# Side-chain changes in an antibody Fv against a *Peptoniphilus* biotin-requiring enzyme

The site on this target, a biotin-requiring enzyme from *Peptoniphilus* (possibly a single domain of it), set exposed leucine, proline and methionine side chains beside charged residues. A binder had to cover the nonpolar surface without leaving buried charges or backbone groups unpaired.

Target: MKSPLPGRIEEIRFKNGERVEEGSVVLILESMKMSIPLSAEKSGRIRYFVEDQEAVLRGEKLFIIEA

Starting Fv: VH: QVQLPESGPRLVKPSETLSLTCSVSGESITAGNYTYTWIRQHPGKGLEWIGNINYNGAVAYSPSLKTRLTISIDTSKNQFYLRLNSATAADTAVYYCARYGDVFFLTGGDDSDLQVWGQGTTVTVSS VL: DIVMTQSPLSLPVTPGEPASISCRSSQSLLDYFGNNNLDWYLQKPGQSPQLLIYLASNRLSGVPDRFSGSGSGTYFTLKISRVEAEDVGVYYCMQDDELPFTFGQGTKVEIK

The predicted pose of the binder on its target:
Amino acid sequence: MKSPLPGRIEEIRFKNGERVEEGSVVLILESMKMSIPLSAEKSGRIRYFVEDQEAVLRGEKLFIIEA
Amino acid sequence: QVQLPESGPRLVKPSETLSLTCSVSGESITAGNYTYTWIRQHPGKGLEWIGNINYNGAVAYSPSLKTRLTISIDTSKNQFYLRLNSATAADTAVYYCARYGDVFFLTGGDDSDLQVWGQGTTVTVSS
Amino acid sequence: DIVMTQSPLSLPVTPGEPASISCRSSQSLLDYFGNNNLDWYLQKPGQSPQLLIYLASNRLSGVPDRFSGSGSGTYFTLKISRVEAEDVGVYYCMQDDELPFTFGQGTKVEIK
């Protein structure tokens, strides 16, 4: 998933390689003082490309879900 | 009104560093959740995105320029900068700075996407 | 990188007639919110580019209603219902879905 907005990573909810289910909130993005939950679009093992509290740009790769 | 005048040398010798300044006037560079953008246009050619910088320091570069490119911001001077090392004739272009506004936070669309552009500054790289 | 392909690259038009420009992306431009992250810009001769359409179909305030954008996913169209002399210039699509942001090659619209 790429970031839909510029902001800051408020919370990373899983560890790399951990299994997540479709619909689970896996990352909280803070943008313009709003907390935006980003959910897994499918079930699988998550891998993050960003760290907690990291500043991010729109269109920046955040995570992928692997089978 | 928000304006983004570009400034810097108009002639750069090959192998030297191309350095440009975008001065943001009419608004504080930290006033919104805007991203600031460099775009260039080669003579007779199309538009090429160079890079983005957010007021909080997050930066992204065009992959083709990444090894030579630095974009930086000085919020106290209300300016952001382009530095392109090891210039060649292929870097001859009109350089634009622009402000990217995300539609999610906007009302009406007056600040959308790349609505605000500088007038452009021509940089020639030649012996 | 997302490749943006415009067609046609040159479009001579007669005033008062319609014009249509297409833009195709190498991958879907739909984002997490369900928006199509596709812009249309016009660069008039000797000027900076100006935004016409954002999110594939939204006209910027002050853009005449003869301009309309449509499409979804990977295929997008800009239409001018009746071309006027002031509409000449180079039209660019741009995707702002994924870094690096990328432009189409441009479509030069000119009065024949």
């Amino acid at each position: 998933m790429k970031s839909p907005l510029p902001g800051r990573i408020e919370e990373i909810r899983f560890k790399n390689g951990e299994r997540v289910e479709e619909g689970s909130v896996v990352l909280i993005l803070e943008s313009m003082k709003m907390s935006i939950p980003l959910s897994a679009e499918k079930s699988g093992r998550i891998r993050y490309f960003v760290e907690d509290q990291e500043a991010v740009l729109r269109g920046e790769k955040l995570f992928i879900i692997e089978a | 009104q928000v304006q983004l005048p570009e400034s810097g040398p108009r002639l750069v010798k090959p192998s030297e560093t191309l350095s440009l300044t975008c001065s943001v006037s009419g608004e504080s560079i930290t006033a919104g959740n805007y991203t600031y953008t460099w775009i260039r246009q080669h003579p007779g050619k199309g538009l090429e995105w160079i890079g983005n910088i957010n007021y909080n320091g997050a930066v992204a570069y065009s992959p083709s320029l990444k090894t030579r490119l630095t974009i930086s911001i000085d919020t106290s001077k209300n300016q952001f900068y382009l530095r392109l090392n090891s210039a060649t004739a292929a870097d001859t272009a009109v350089y634009y700075c622009a402000r990217y506004g995300d539609v999610f936070f906007l009302t009406g669309g007056d600040d959308s996407d790349l609505q605000v552009w500088g007038q452009g500054t021509t940089v020639t790289v030649s012996s | 990188d997302i490749v943006m392909t415009q067609s046609p690259l040159s479009l001579p038009v007669t005033p008062g007639e319609p014009a249509s420009i297409s833009c195709r992306s190498s991958q879907s431009l739909l984002d997490y919110f369900g928006n199509n992250n596709l812009d249309w810009y016009l660069q008039k001769p000797g000027q900076s580019p100006q935004l016409l359409i954002y999110l594939a179909s939204n006209r910027l305030s002050g853009v005449p209603d003869r301009f309309s954008g449509s499409g979804s996913g990977t295929y997008f169209t800009l239409k001018i219902s009746r071309v006027e002399a002031e509409d000449v210039g180079v039209y660019y699509c741009m995707q702002d879905d994924e870094l690096p942001f990328t432009f189409g090659q441009g479509t030069k619209v000119e009065i024949k």

All structures and effects on binding were computed rather than measured. H: and L: mark the Fv's heavy and light chains, unprefixed residues belong to the target, and numbering is sequential along each chain. Each round modified the incumbent, the best design so far.

## H:Phe105 to Leu and L:Glu98 to Tyr

The main finding for H:Phe105 to Leu with L:Glu98 to Tyr was a much weaker predicted interaction. In the incumbent, H:Phe105 lay against Leu5, Ser31 and Met32, and L:Glu98 against Lys2. The variant could not be placed reliably on the target. Losing aromatic surface or a negative charge beside the lysine may have mattered, but neither change was isolated.

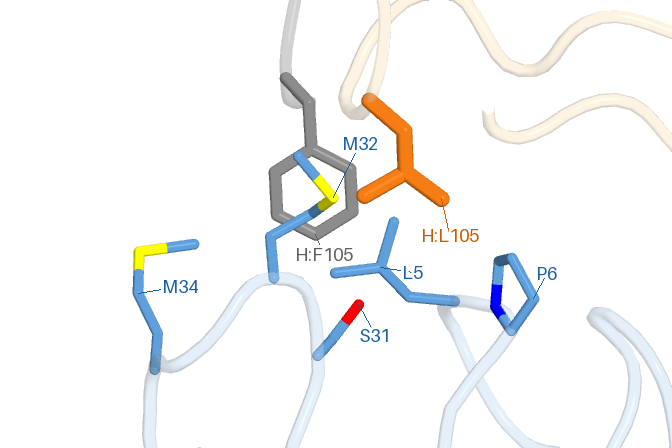
H:Phe105 to Leu, with the old side chain gray, the new one orange, and target residues including Leu5, Ser31 and Met32 blue. Each close-up shows one of several predicted models, with close polar atoms joined by dashes; a bond that most other predictions lack is treated as absent in the text.

## L:Phe101 to Tyr

After L:Phe101 to Tyr, modelled binding moved upward, and the change was kept. The phenylalanine had only grazed Arg58, whereas tyrosine, with its added hydroxyl, hydrogen-bonded to that residue's backbone. Arg58 also gained a salt bridge with L:Asp96 and lost its contacts with H:Tyr100. Satisfying a backbone group while keeping the ring probably supplied the benefit.

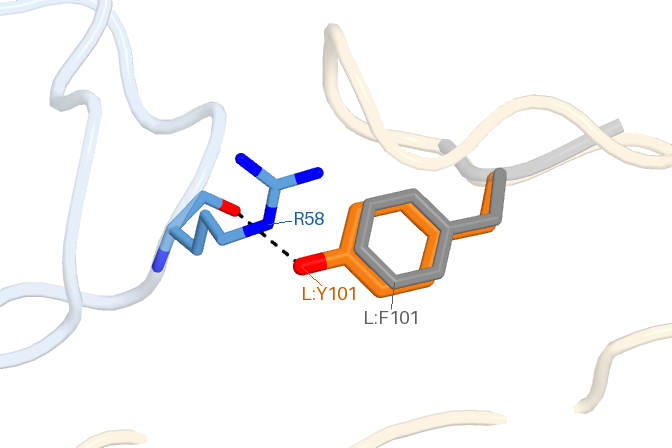
L:Phe101 to Tyr beside target Arg58.

## L:Tyr32 to Met and L:Leu99 to Asn

With L:Tyr32 to Met and L:Leu99 to Asn, predicted affinity fell far below the incumbent's. L:Tyr32 had touched Met1, Pro4 and Leu38 and hydrogen-bonded to the backbone of Pro37 and Ser39. L:Leu99 had rested on Leu57, Gly59 and Glu60, with a main-chain hydrogen bond to Gly59. No dependable complex emerged. Methionine lacks the hydroxyl and asparagine is polar, so either could have been responsible.

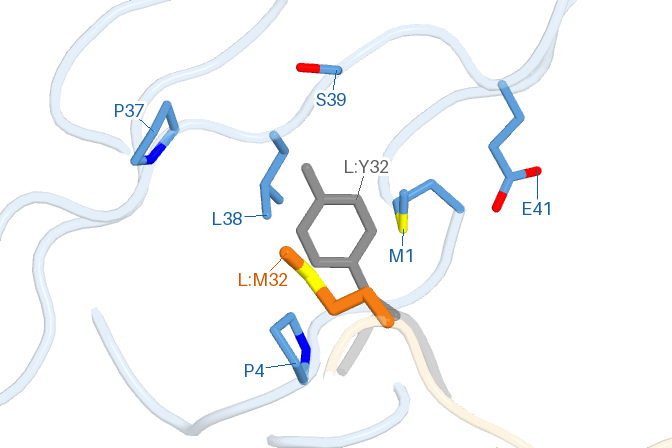
L:Tyr32 to Met among target Met1, Pro4, Pro37, Leu38 and Ser39.

## L:Asp31 to Asn and L:Leu99 to Trp

For this binder, L:Asp31 to Asn with L:Leu99 to Trp was predicted to hinder binding severely. The binding geometry was again uncertain. Because L:Asp31 had only brushed Arg58, crowding by tryptophan in the leucine's place against Leu57, Gly59 and Glu60 was a plausible cause, although the lost charge could have contributed.

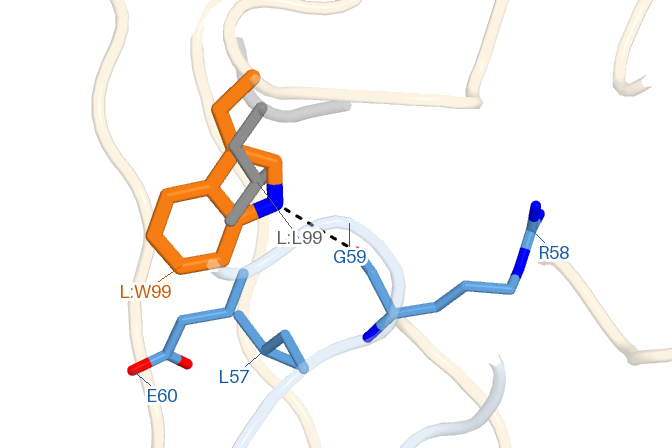
L:Leu99 to Trp beside target Leu57, Arg58, Gly59 and Glu60.

## L:Phe33 to Trp

L:Phe33 to Trp was a loss for predicted binding. Both rings contacted Pro4 and Leu5, but neighbouring L:Tyr32 lost its contact with Pro4 and its hydrogen bond to the Pro37 backbone. The larger indole apparently disturbed the tyrosine without reaching anything new.

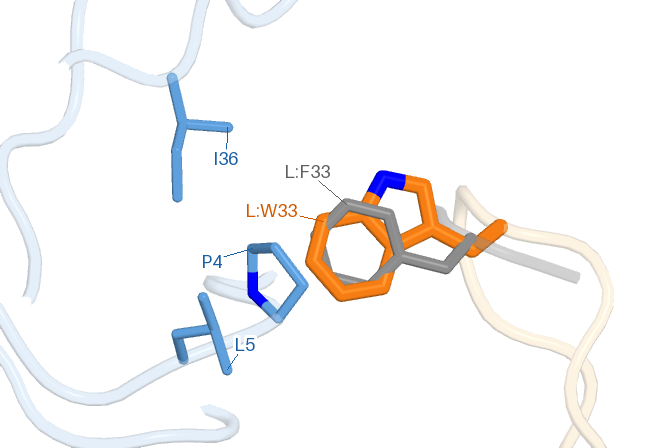
L:Phe33 to Trp near target Pro4, Leu5 and Ile36.

## H:Asn33 to Ser

The point to note about H:Asn33 to Ser was that it left the predicted interaction about the same, so the incumbent stood. Serine still touched Met32 but gave up packing against Pro6 and hydrogen bonds to Ser31 and the Pro6 backbone. Those bonds may have barely repaid the cost of displacing water.

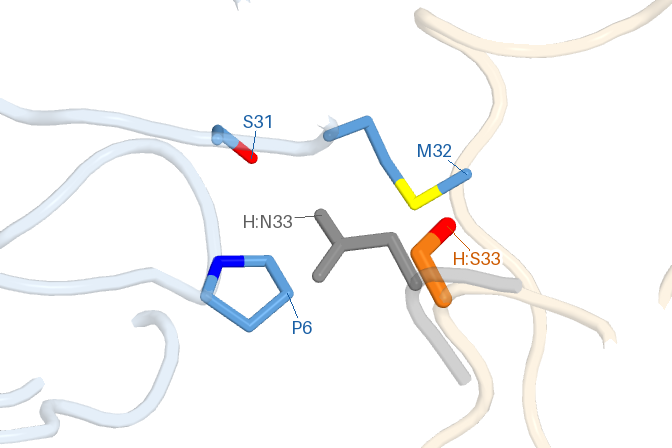
H:Asn33 to Ser near target Pro6, Ser31 and Met32.

## H:Asn54 to Thr and H:Val59 to Ile

Following H:Asn54 to Thr and H:Val59 to Ile, computed binding rose, and both were carried forward. H:Asn54 had leaned on Leu57, while threonine only skimmed Leu57 and Pro6. At H:59, both side chains made marginal contact with Leu57. Elsewhere, L:Tyr101 settled against Arg58. The local contacts did not explain the gain, and neither change could be credited alone.

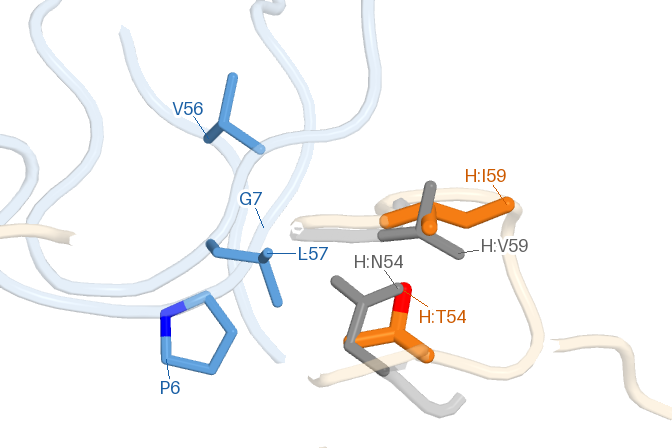
H:Asn54 to Thr and H:Val59 to Ile with target Pro6, Gly7, Val56 and Leu57.

## H:Thr35 to Val and L:Phe33 to Met

With H:Thr35 to Val and L:Phe33 to Met, expected affinity was greatly diminished. Valine packed against Pro6 and Leu57, which threonine had scarcely reached. Methionine, however, kept only Pro4 from the phenylalanine's contacts with Pro4, Leu5 and Ile36. Packing was also lost between H:Phe104 and Ile36 and between L:Tyr101 and Arg58. Poorer coverage of Leu5 may have outweighed the new contacts, though the valine could not be cleared.

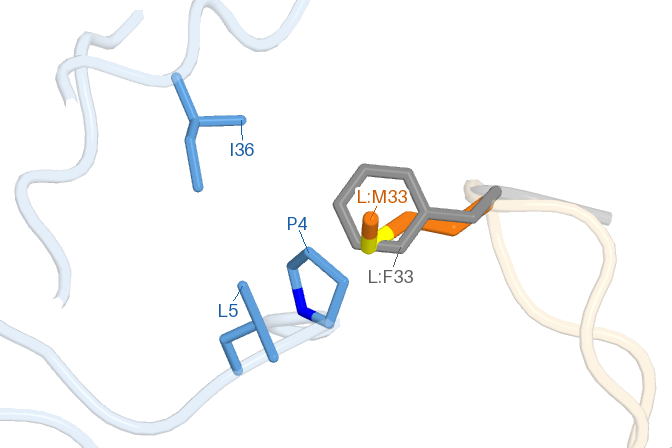
L:Phe33 to Met near target Pro4, Leu5 and Ile36.

## L:Asn37 to Asp and L:Asp96 to Leu

In this Fv, L:Asn37 to Asp with L:Asp96 to Leu helped predicted binding, and the pair entered the incumbent. At L:37, a hydrogen bond to Arg58 became a salt bridge. L:96 gave up its own salt bridge and packing with Arg58, leaving leucine in slight contact with Arg58 and Gly59. The negative charge had in effect moved, perhaps to a better position for meeting the guanidinium group.

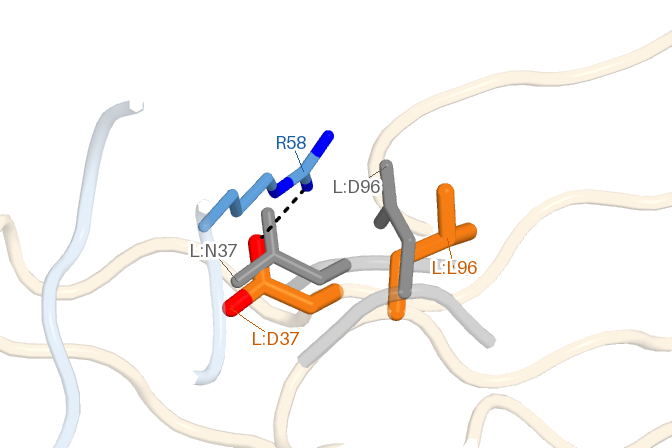
L:Asn37 to Asp and L:Asp96 to Leu around target Arg58.

## H:Leu106 to Phe

H:Leu106 to Phe was binding-neutral in the prediction and was not adopted. Neither side chain touched the target consistently. Nearby, H:Phe105 gained contact with Met34, while H:Phe104 lost Ile36 and H:Asp102 lost its salt bridge to Arg58. These shifts either cancelled or counted for little.

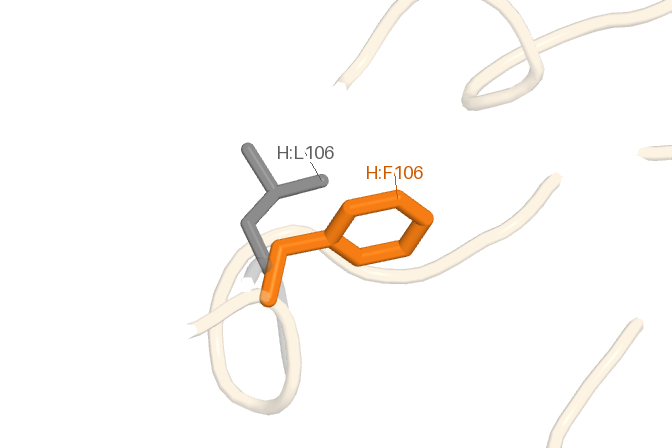
H:Leu106 to Phe, with no target residue close enough to draw.

## H:Asn56 to Asp

The finding for H:Asn56 to Asp was an essentially unaltered predicted interaction, and asparagine stayed. It had lightly touched Gly7, Arg8 and Ala55, and aspartate remained just as peripheral to Arg8 and Ala55. No salt bridge formed with Arg8, suggesting that mere proximity of opposite charges was insufficient. H:Asn33 lost its packing against Pro6.

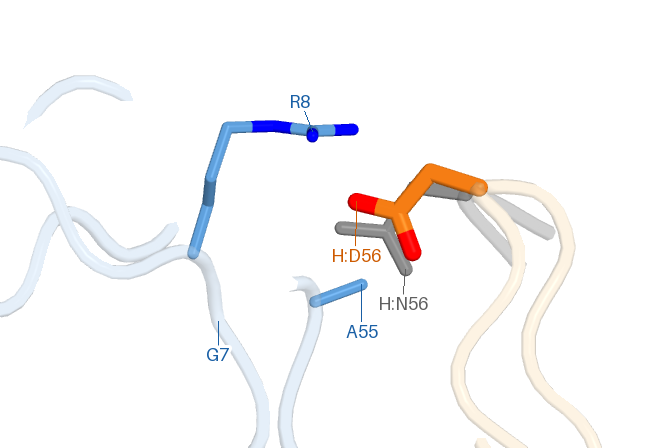
H:Asn56 to Asp near target Gly7, Arg8 and Ala55.

## H:Phe104 to Thr

After H:Phe104 to Thr, modelled binding moved neither up nor down, and the incumbent remained. The ring had covered Leu5, Met34 and Ile36, whereas threonine made no lasting contact. The H:Asp102 salt bridge also disappeared, as did the packing of H:Asn33 against Pro6 and H:Phe105 against Ser31. The contacts did not account for this tolerance.

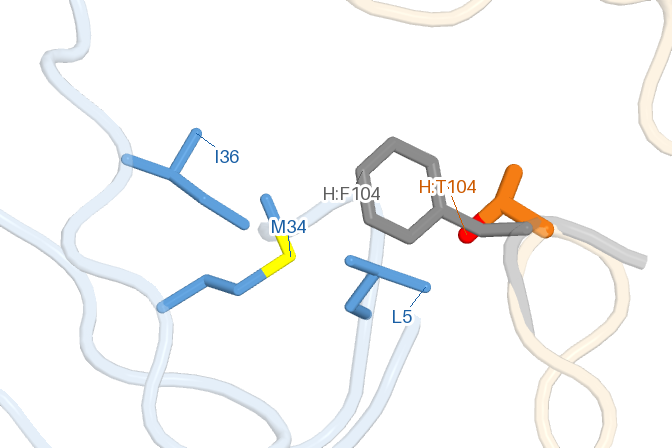
H:Phe104 to Thr with target Leu5, Met34 and Ile36.

## L:Phe33 to Leu

With L:Phe33 to Leu, predicted affinity was retained, without displacing the incumbent. Leucine preserved the contacts with Pro4 and Leu5, although L:Tyr32 lost Pro4, H:Phe104 lost Ile36 and the H:Asp102 salt bridge opened. Unlike methionine, leucine still reached Leu5, and unlike tryptophan, it spared the tyrosine's hydrogen bond to Pro37. Fit therefore seemed more important here than aromaticity.

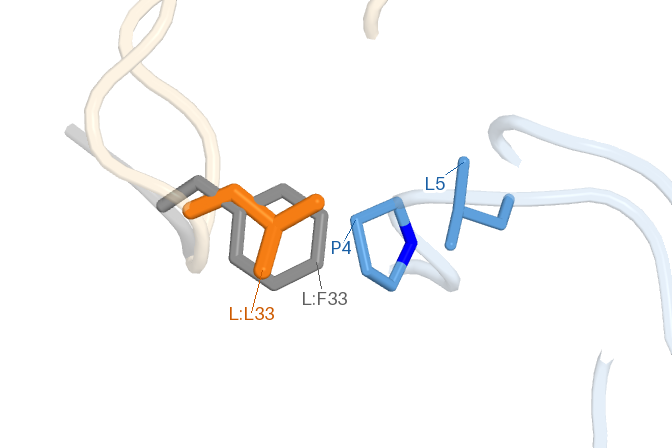
L:Phe33 to Leu beside target Pro4 and Leu5.

## H:Phe104 to Ser

For this binder, H:Phe104 to Ser was computed to be neutral and was not kept. Contacts with Leu5, Met34 and Ile36 vanished, along with the H:Asp102 salt bridge and the packing of H:Phe105 against Leu5 and H:Asn33 against Pro6. H:Asp102 and H:Leu106 now reached Met32. Since threonine had been tolerated without those new contacts, the ring probably contributed little on balance.

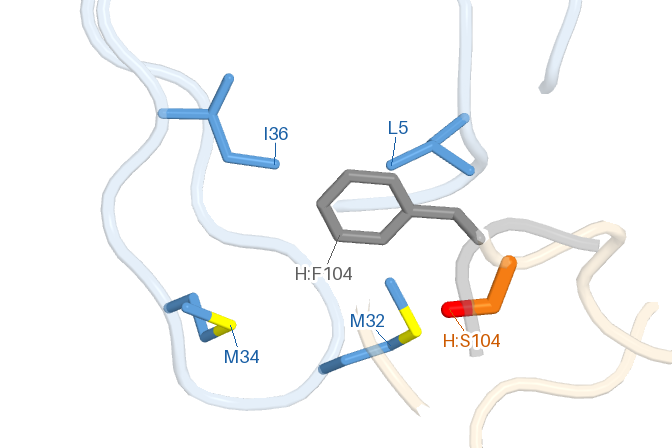
H:Phe104 to Ser with target Leu5, Met32, Met34 and Ile36.

## H:Asn33 to Ser and H:Leu106 to Phe

Combining H:Asn33 to Ser with H:Leu106 to Phe was a loss for predicted binding. Serine again kept only Met32, and H:Phe106 found no stable contact. H:Asp102 lost both Leu5 and its salt bridge, despite new packing of H:Phe105 against Met34 and L:Asp37 against Arg58. Each change had been neutral alone, the serine in an earlier incumbent, so small costs may have accumulated.

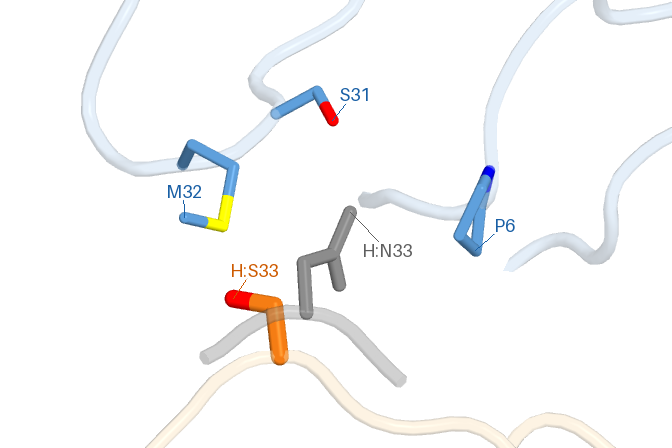
H:Asn33 to Ser beside target Pro6, Ser31 and Met32.

## The final design and the target's preferences

The best design carried H:Asn54 to Thr, H:Val59 to Ile, L:Asn37 to Asp, L:Asp96 to Leu and L:Phe101 to Tyr. It was predicted to bind far better than the starting Fv, through a confidently modelled interface.

Final Fv: VH: QVQLPESGPRLVKPSETLSLTCSVSGESITAGNYTYTWIRQHPGKGLEWIGNITYNGAIAYSPSLKTRLTISIDTSKNQFYLRLNSATAADTAVYYCARYGDVFFLTGGDDSDLQVWGQGTTVTVSS VL: DIVMTQSPLSLPVTPGEPASISCRSSQSLLDYFGNNDLDWYLQKPGQSPQLLIYLASNRLSGVPDRFSGSGSGTYFTLKISRVEAEDVGVYYCMQLDELPYTFGQGTKVEIK

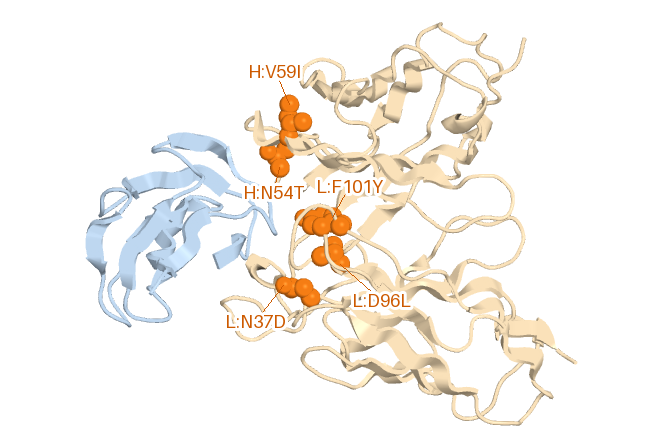
The final complex, with the target pale blue, the binder pale orange and the changed side chains as orange spheres.

The predictions favored surrounding Arg58 with a tyrosine at L:101 to bond its backbone and an aspartate at L:37, paired with leucine at L:96, to meet its charge. L:Asp97 and L:Glu98 supplied acidic partners for Lys2. On the nonpolar surface, they favored phenylalanine or leucine at L:33 over Pro4 and Leu5, and H:Thr54 together with H:Ile59 near Leu57. They also favored keeping the hydrogen-bonding ring of L:Tyr32, the aliphatic L:Leu99 and the aromatic H:Phe105, although these were replaced only in paired changes.

H:56, H:104 and H:106 tolerated the single changes tried. The predictions argued against tryptophan at L:33, methionine there together with H:Val35, and assuming that individually neutral changes would stay neutral when combined.